# Nanobody variants against a Kocuria DUF4333 domain-containing protein

The target was a DUF4333 domain-containing protein from Kocuria.

Target sequence: MVGAALGAALLTGAWAGPAHADGNGRADVVHGTTVHLKDAPMDRVTKKLADLCGGRASSYAAKARKADSTGKIVIVCTRDGETVYVRP

Starting nanobody, numbered sequentially along the chain: EVQLVESGGGLVQPGGSLTLSCAASGFTFSDNTMAWYRQAPGKKRELVAGVLDSGIEDYMDSVKGRFTISRDNAKNSVYLQMNSLRAEDTAVYYCAAWQMDSRERTYEYWGQGTLVTVSS

In silico complex, binder last:
Amino acid sequence: MVGAALGAALLTGAWAGPAHADGNGRADVVHGTTVHLKDAPMDRVTKKLADLCGGRASSYAAKARKADSTGKIVIVCTRDGETVYVRP
Amino acid sequence: EVQLVESGGGLVQPGGSLTLSCAASGFTFSDNTMAWYRQAPGKKRELVAGVLDSGIEDYMDSVKGRFTISRDNAKNSVYLQMNSLRAEDTAVYYCAAWQMDSRERTYEYWGQGTLVTVSS
């Protein structure tokens, strides 16, 4: 049985399907009260952080992964007096 | 009611040291990301240092090696040890707490601020 059938039959399964092949999390990027990204994959998160805080997207990978892995807000910088943060 | 109360500010000469303290009450301290911010006269508020509930620390570049953030979850407190102080560190320092509830809403809480003056 291929996982595709179980995936296609998500409507019939319990919320805890077969063994989870977890790879990537998703997160929000927020600046002050403005949500710049909502539930975005990590590569978009790091690029947006670089746009807001400066530098290279690769410099933010650890912070983005930390927010995802801990489930906690990670504060990244201030821009124009407002906090830029990752919300898992 | 959530309260954050900063203390430890004062007048100090360049090269000197201060320890700021922030006592927190009215929320579950261990679930929060804590941070220190500062606002110098005529400037916008800026992040100085942050610390996750796990103890992972981060700092703005201009204070790395001089300032240390720490937290004591048993005492509901966060600290900022400031060494090798410079005139440019003169500011009102604010403690802040950042919380996400079970519905993924963000809450931010701020203290009243404590003034640090670095002057001859």

All structures and outcomes described here were predicted by computation, and none was measured.

Trial 1. D53->V + W98->Q ranked far lower than the starting design. In the binder's CDR2, D53 had formed a salt bridge with target K72, while W98 in CDR3 had rested against target strand residues I75, T83 and Y85. The variant could not be placed reliably, so its contacts were unknown. Losing the charge, the broad aromatic ring or both may have been responsible.

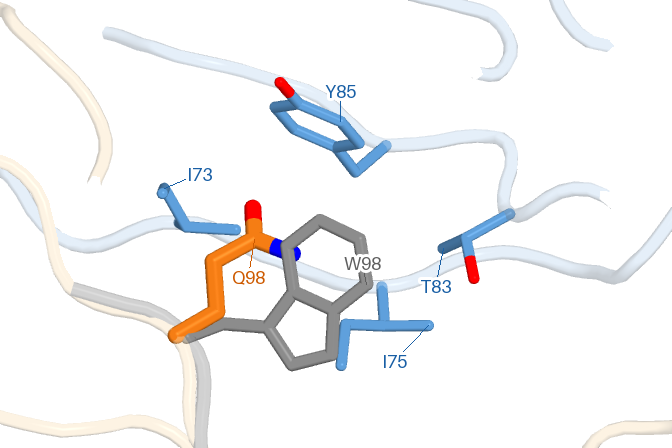
W98->Q overlaid on the earlier pose, with the old side chain in gray, the new one in orange and target I73, I75, T83 and Y85 in blue. Throughout, dashed lines are the polar contacts of just the one model drawn; the text goes by what most predictions agree on, which may be fewer bonds.

Trial 2. S54->D + E104->G improved predicted binding and became the current lead. S54 in CDR2 had lacked a steady partner, whereas the negatively charged aspartate formed a salt bridge with K66 on a target helix. In CDR3, E104 had only grazed target R87 and P88, and glycine still brushed R87. The new charge pair was a plausible source of the gain, though removing the glutamate may also have helped.

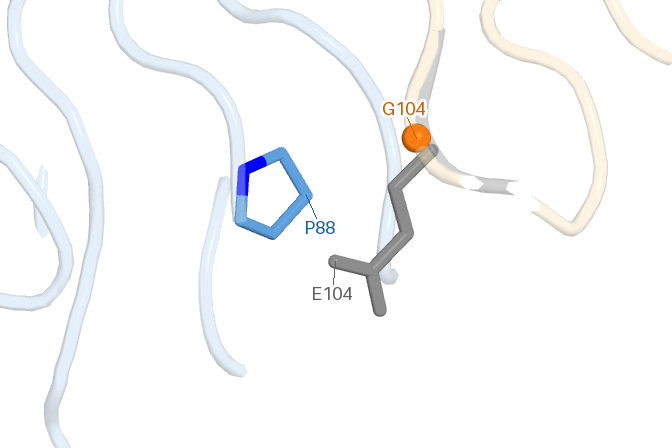
E104->G beside target P88.

Trial 3. With W98->Y + T106->E, predicted binding was greatly reduced. These CDR3 positions had both leaned on target I73 and Y85, and T106 had also hydrogen-bonded to Y85 and R87. No dependable pose emerged. Tyrosine offers a smaller ring system than tryptophan, and glutamate is longer than threonine and charged, so either could have upset the fit.

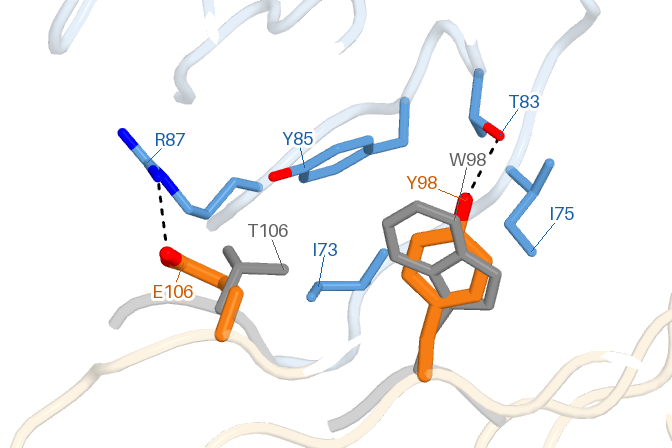
W98->Y + T106->E with target I73, I75, T83, Y85 and R87.

Trial 4. N32->A + M100->L ranked higher, and both swaps were carried forward. Position 32 in CDR1 had no steady target contact before or after. In CDR3, leucine lay against target I73, R87 and P88, just as methionine had. Its branched, less flexible side chain may have suited that patch better, but the contacts alone did not explain the gain.

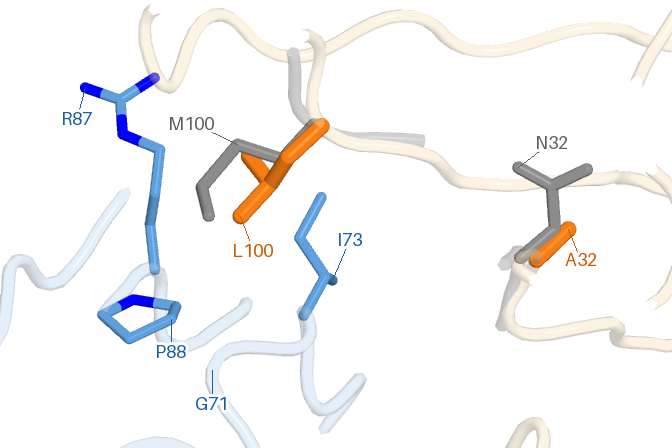
N32->A + M100->L with target G71, I73, R87 and P88.

Trial 5. T33->V + G104->E ranked lower than the current lead. T33 in CDR1 had touched target I75 and hydrogen-bonded to the backbone of I73. Valine, similar in shape but lacking the hydroxyl, kept only the I75 contact. The restored E104 skimmed target R87 and P88, and binder K44 lost contact with target G81. The missing hydrogen bond was a likely cost, although it could not be separated from the return of glutamate.

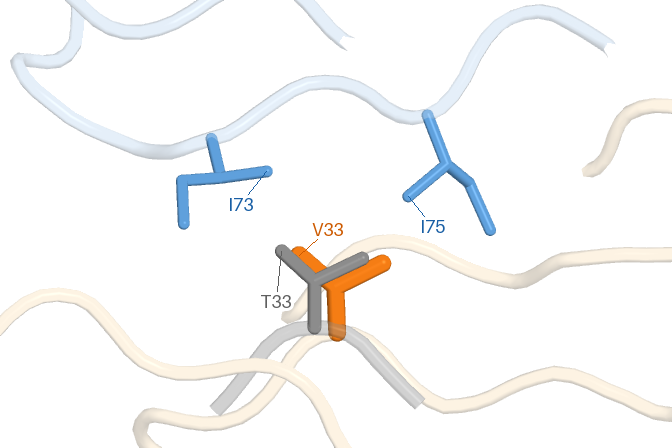
T33->V beside target I73 and I75.

Trial 6. D53->N + Q99->L improved predicted binding, making this variant the current lead. Asparagine stayed against target K72 but gave up the salt bridge, and position 99 in CDR3 only brushed target I73 with either side chain. Binder I56 also eased away from target K66. These contacts offered no clear reason for the gain, but they showed that a charge at position 53 was dispensable in this pairing.

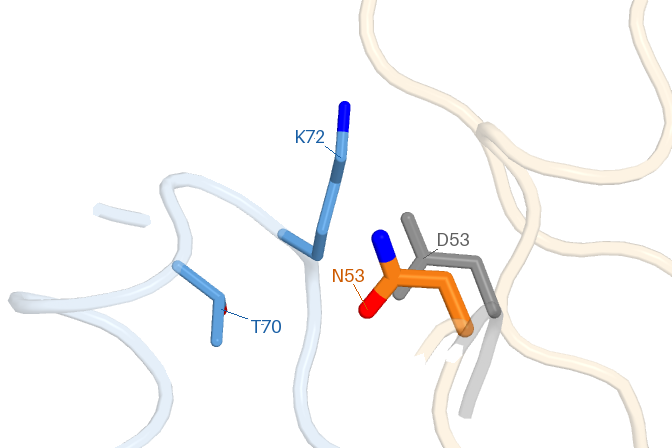
D53->N near target T70 and K72.

Trial 7. T33->M + G104->W sharply reduced predicted binding, and the variant's position on the target was uncertain. Methionine lacks the hydroxyl with which T33 had bonded to the backbone of target I73. Tryptophan added considerable bulk where glycine had only skirted target R87. Crowding at either site was a possible cause.

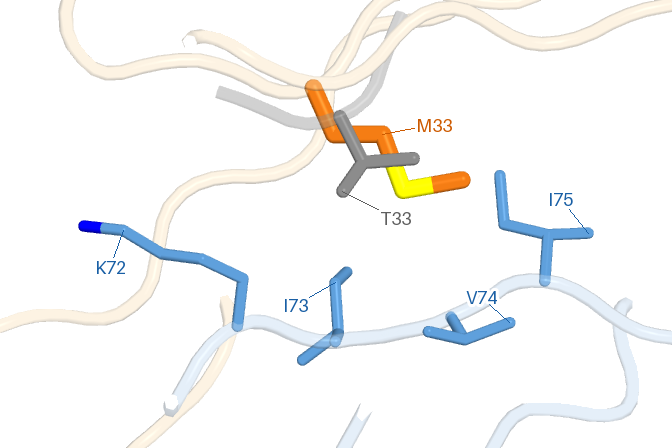
T33->M with target K72, I73, V74 and I75.

Trial 8. The pair D31->Q + D54->T ranked far lower and gave no trustworthy pose. D31 in CDR1 had formed a salt bridge with target K72, and D54 another with target K66. Both replacements are polar but neutral, so removing these charges together may have left the binder poorly matched to a lysine-rich surface.

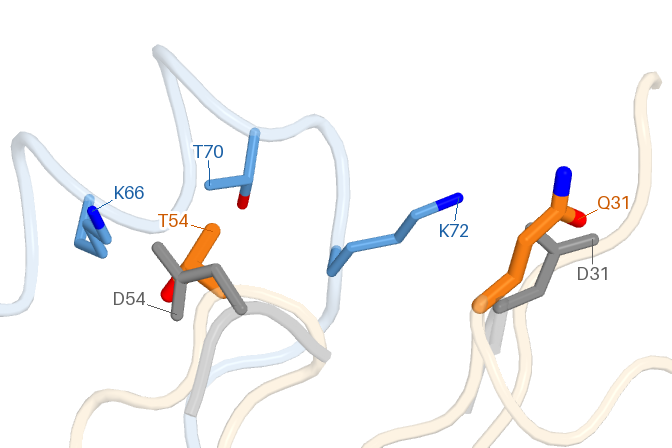
D31->Q + D54->T overlaid on the earlier pose, with target K66, T70 and K72.

Trial 9. After T33->I + N53->Y, predicted binding was much reduced, and the new contacts could not be established. Isoleucine has no way to reproduce threonine's side-chain hydrogen bond to target I73. Tyrosine brought a large ring to the spot where a compact asparagine had met target K72. Either change might have disrupted the fit along this target loop.

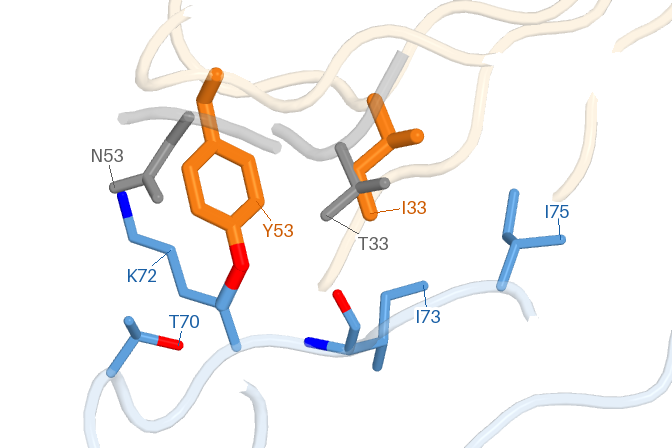
T33->I + N53->Y with target T70, K72, I73 and I75.

Trial 10. N53->V + W98->L ranked far below the current lead. Valine still touched target K72, while leucine retained target I73, I75 and Y85 but no longer reached T83. Elsewhere, binder K44 gained a salt bridge with target D80, and binder D31 and D54 settled against target K72 and K66, respectively. These additions did not compensate, which suggested that tryptophan's broad coverage, the polarity of N53 or both mattered more.

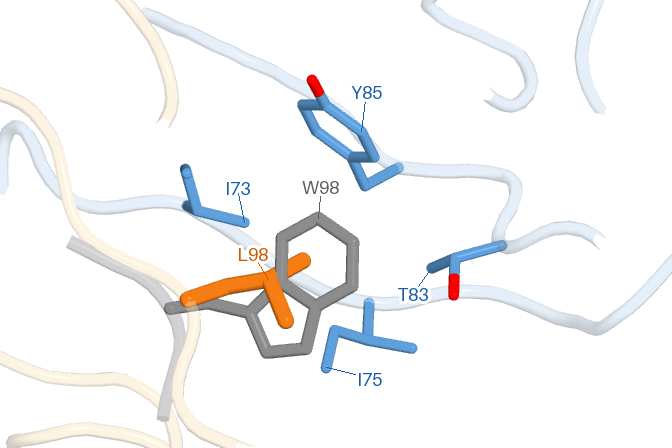
W98->L among target I73, I75, T83 and Y85.

Trial 11. W98->F + L100->K greatly reduced predicted binding. Phenylalanine kept target I73, I75 and T83 but lost Y85. Lysine met the same target residues as leucine had, I73, R87 and P88, while bringing a positive charge close to the arginine. Binder G104 gained a backbone hydrogen bond to target R87, apparently too little to offset the smaller ring, possible charge repulsion or both.

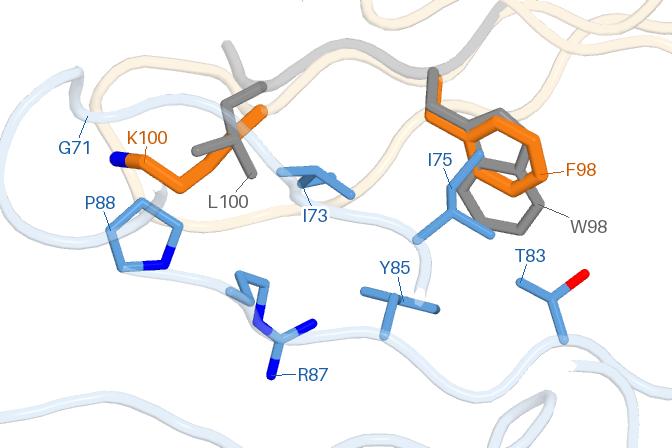
W98->F + L100->K with target I73, I75, T83, Y85, R87 and P88.

Trial 12. The variant carrying D58->Q + T106->Q ranked far lower. In CDR2, Q58 remained against target K63 but traded the salt bridge for a hydrogen bond to the backbone of target I75. Q106 preserved threonine's contacts with target I73, Y85 and R87. The binder shifted on the target, however, so the longer side chains may have made their contacts at the expense of the overall fit.

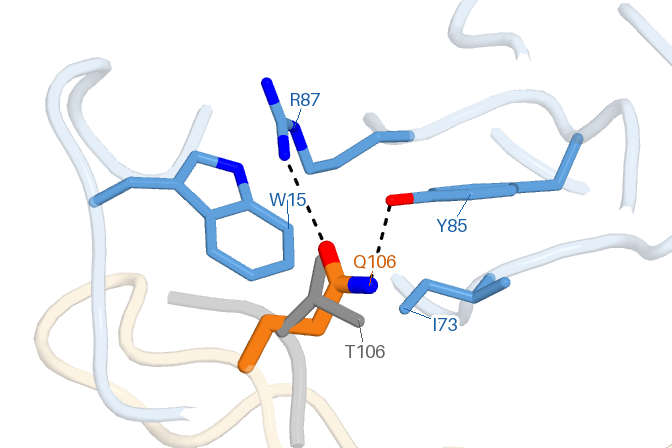
T106->Q, with the earlier binder overlaid on the new pose, near target W15, I73, Y85 and R87.

Trial 13. D58->W + T106->I also ranked far lower, with no reliable placement on the target. Tryptophan replaced the small acidic partner of target K63 with a bulky neutral ring. Isoleucine kept threonine's branching but lacked a hydroxyl for hydrogen bonding to target Y85 and R87. One or both sites probably favored a small polar side chain.

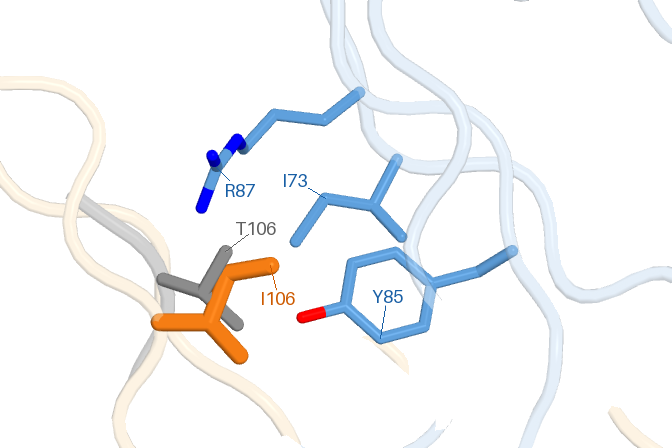
T106->I beside target I73, Y85 and R87.

Trial 14. With N53->Q + D58->Q, predicted binding was reduced. Q53 lay against target K72 as asparagine had. Q58 again bonded to the backbone of target I75, and this time lost both the salt bridge and the close contact with target K63. That loss was the most visible explanation, though the extra length at position 53 could have contributed.

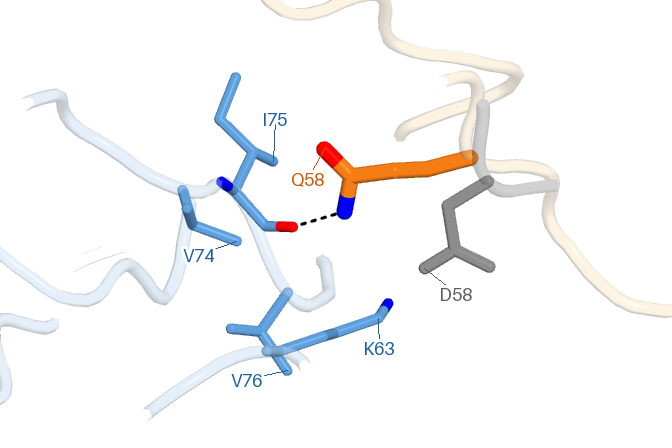
D58->Q with target K63, V74, I75 and V76.

Trial 15. N53->E + G104->L ranked lower. Glutamate touched target K72 without recovering the salt bridge that aspartate had once made, and leucine, like glycine, only grazed target R87. The essentially unchanged contacts left the drop unexplained. Glycine permits backbone shapes that other residues resist, which might have mattered in CDR3.

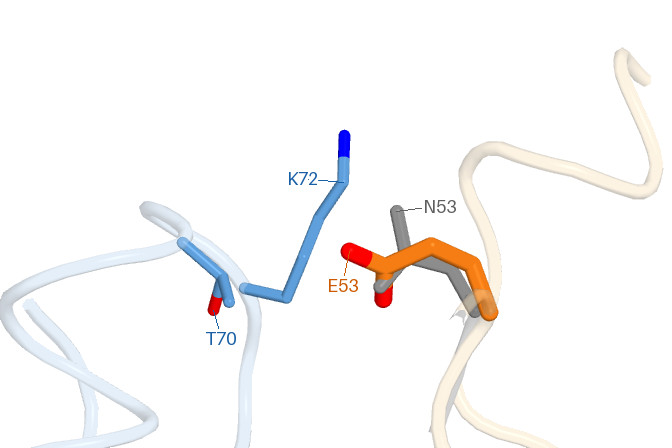
N53->E near target T70 and K72.

Trial 16. L52->I + I56->Y left predicted binding about the same, and the current lead was kept. In CDR2, I52 retained target K66 but exchanged V74 for T70, while Y56 made fuller contact with K66 than isoleucine had. Binder K44 gained a salt bridge with target D80, and binder N53 lost its contact with target K72. The gains and losses may have roughly cancelled.

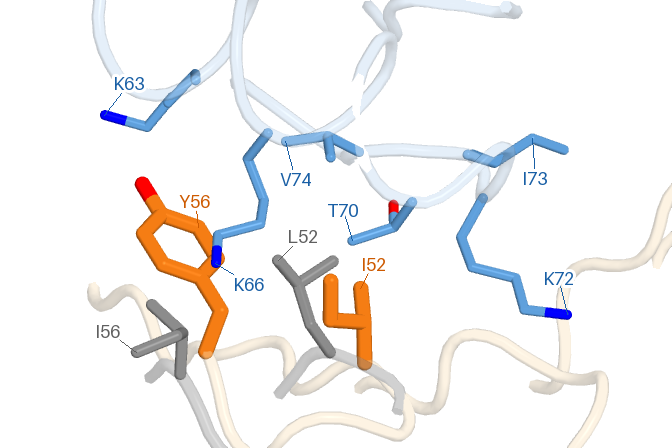
L52->I + I56->Y with target K63, K66, T70, K72, I73 and V74.

Trial 17. L52->V + D54->E ranked about level with the current lead and was not carried forward. V52 left target V74, lay against K66, T70 and K72, and made a backbone hydrogen bond to K72. E54 had no steady partner, and binder D31 and D58 also lost their salt bridges. Meanwhile, binder N53 switched from resting against target K72 to hydrogen-bonding with it, the backbone of binder S30 bonded to the same lysine, and binder Y37 reached target T78. These new contacts appeared able to stand in for the lost charge pairs.

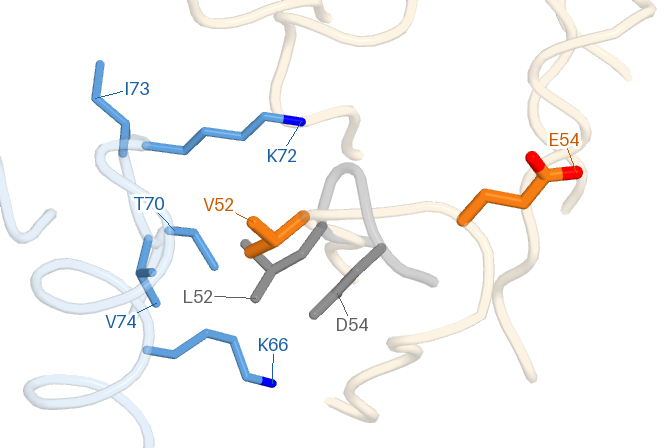
L52->V + D54->E with target K66, T70, K72, I73 and V74.

The best design overall was the lead from trial 6, carrying N32->A + D53->N + S54->D + Q99->L + M100->L + E104->G. It ranked far higher than the start, and its interface was predicted with confidence.

Final sequence: EVQLVESGGGLVQPGGSLTLSCAASGFTFSDATMAWYRQAPGKKRELVAGVLNDGIEDYMDSVKGRFTISRDNAKNSVYLQMNSLRAEDTAVYYCAAWLLDSRGRTYEYWGQGTLVTVSS

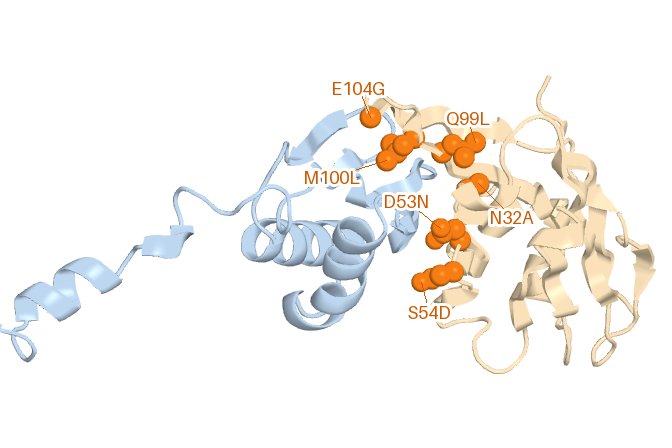
The final complex, with the target in pale blue, the binder in pale orange and side chains that differ from the start as orange spheres.

Because the swaps came in pairs, preferences at single positions remained inferences. The predictions favored a binder that covered target I73, I75, T83 and Y85 with tryptophan at position 98, and every variant with a smaller residue there ranked far lower. They also favored an uncharged, hydrophobic leucine at 100 against target I73, R87 and P88, and small hydrogen-bonding threonines at 33 and 106. The binder's framework added contacts that no swap tested directly: Y37 with target T83, K44 with D80 and G81, and L47 with I75, C77 and T78.

Opposite target K72, K66 and K63, the predictions favored aspartates at binder positions 31, 54 and 58, respectively, although a rearranged set of contacts ranked about as well without those salt bridges. Compact asparagine at 53 and glycine at 104 belonged to the best combination, while 52 and 56 tolerated the other hydrophobic or aromatic side chains tried. The changes to avoid, by these predictions, were shrinking W98, replacing either threonine, placing a positive charge at 100, neutralizing the remaining interface aspartates and adding bulk at 53 or 104.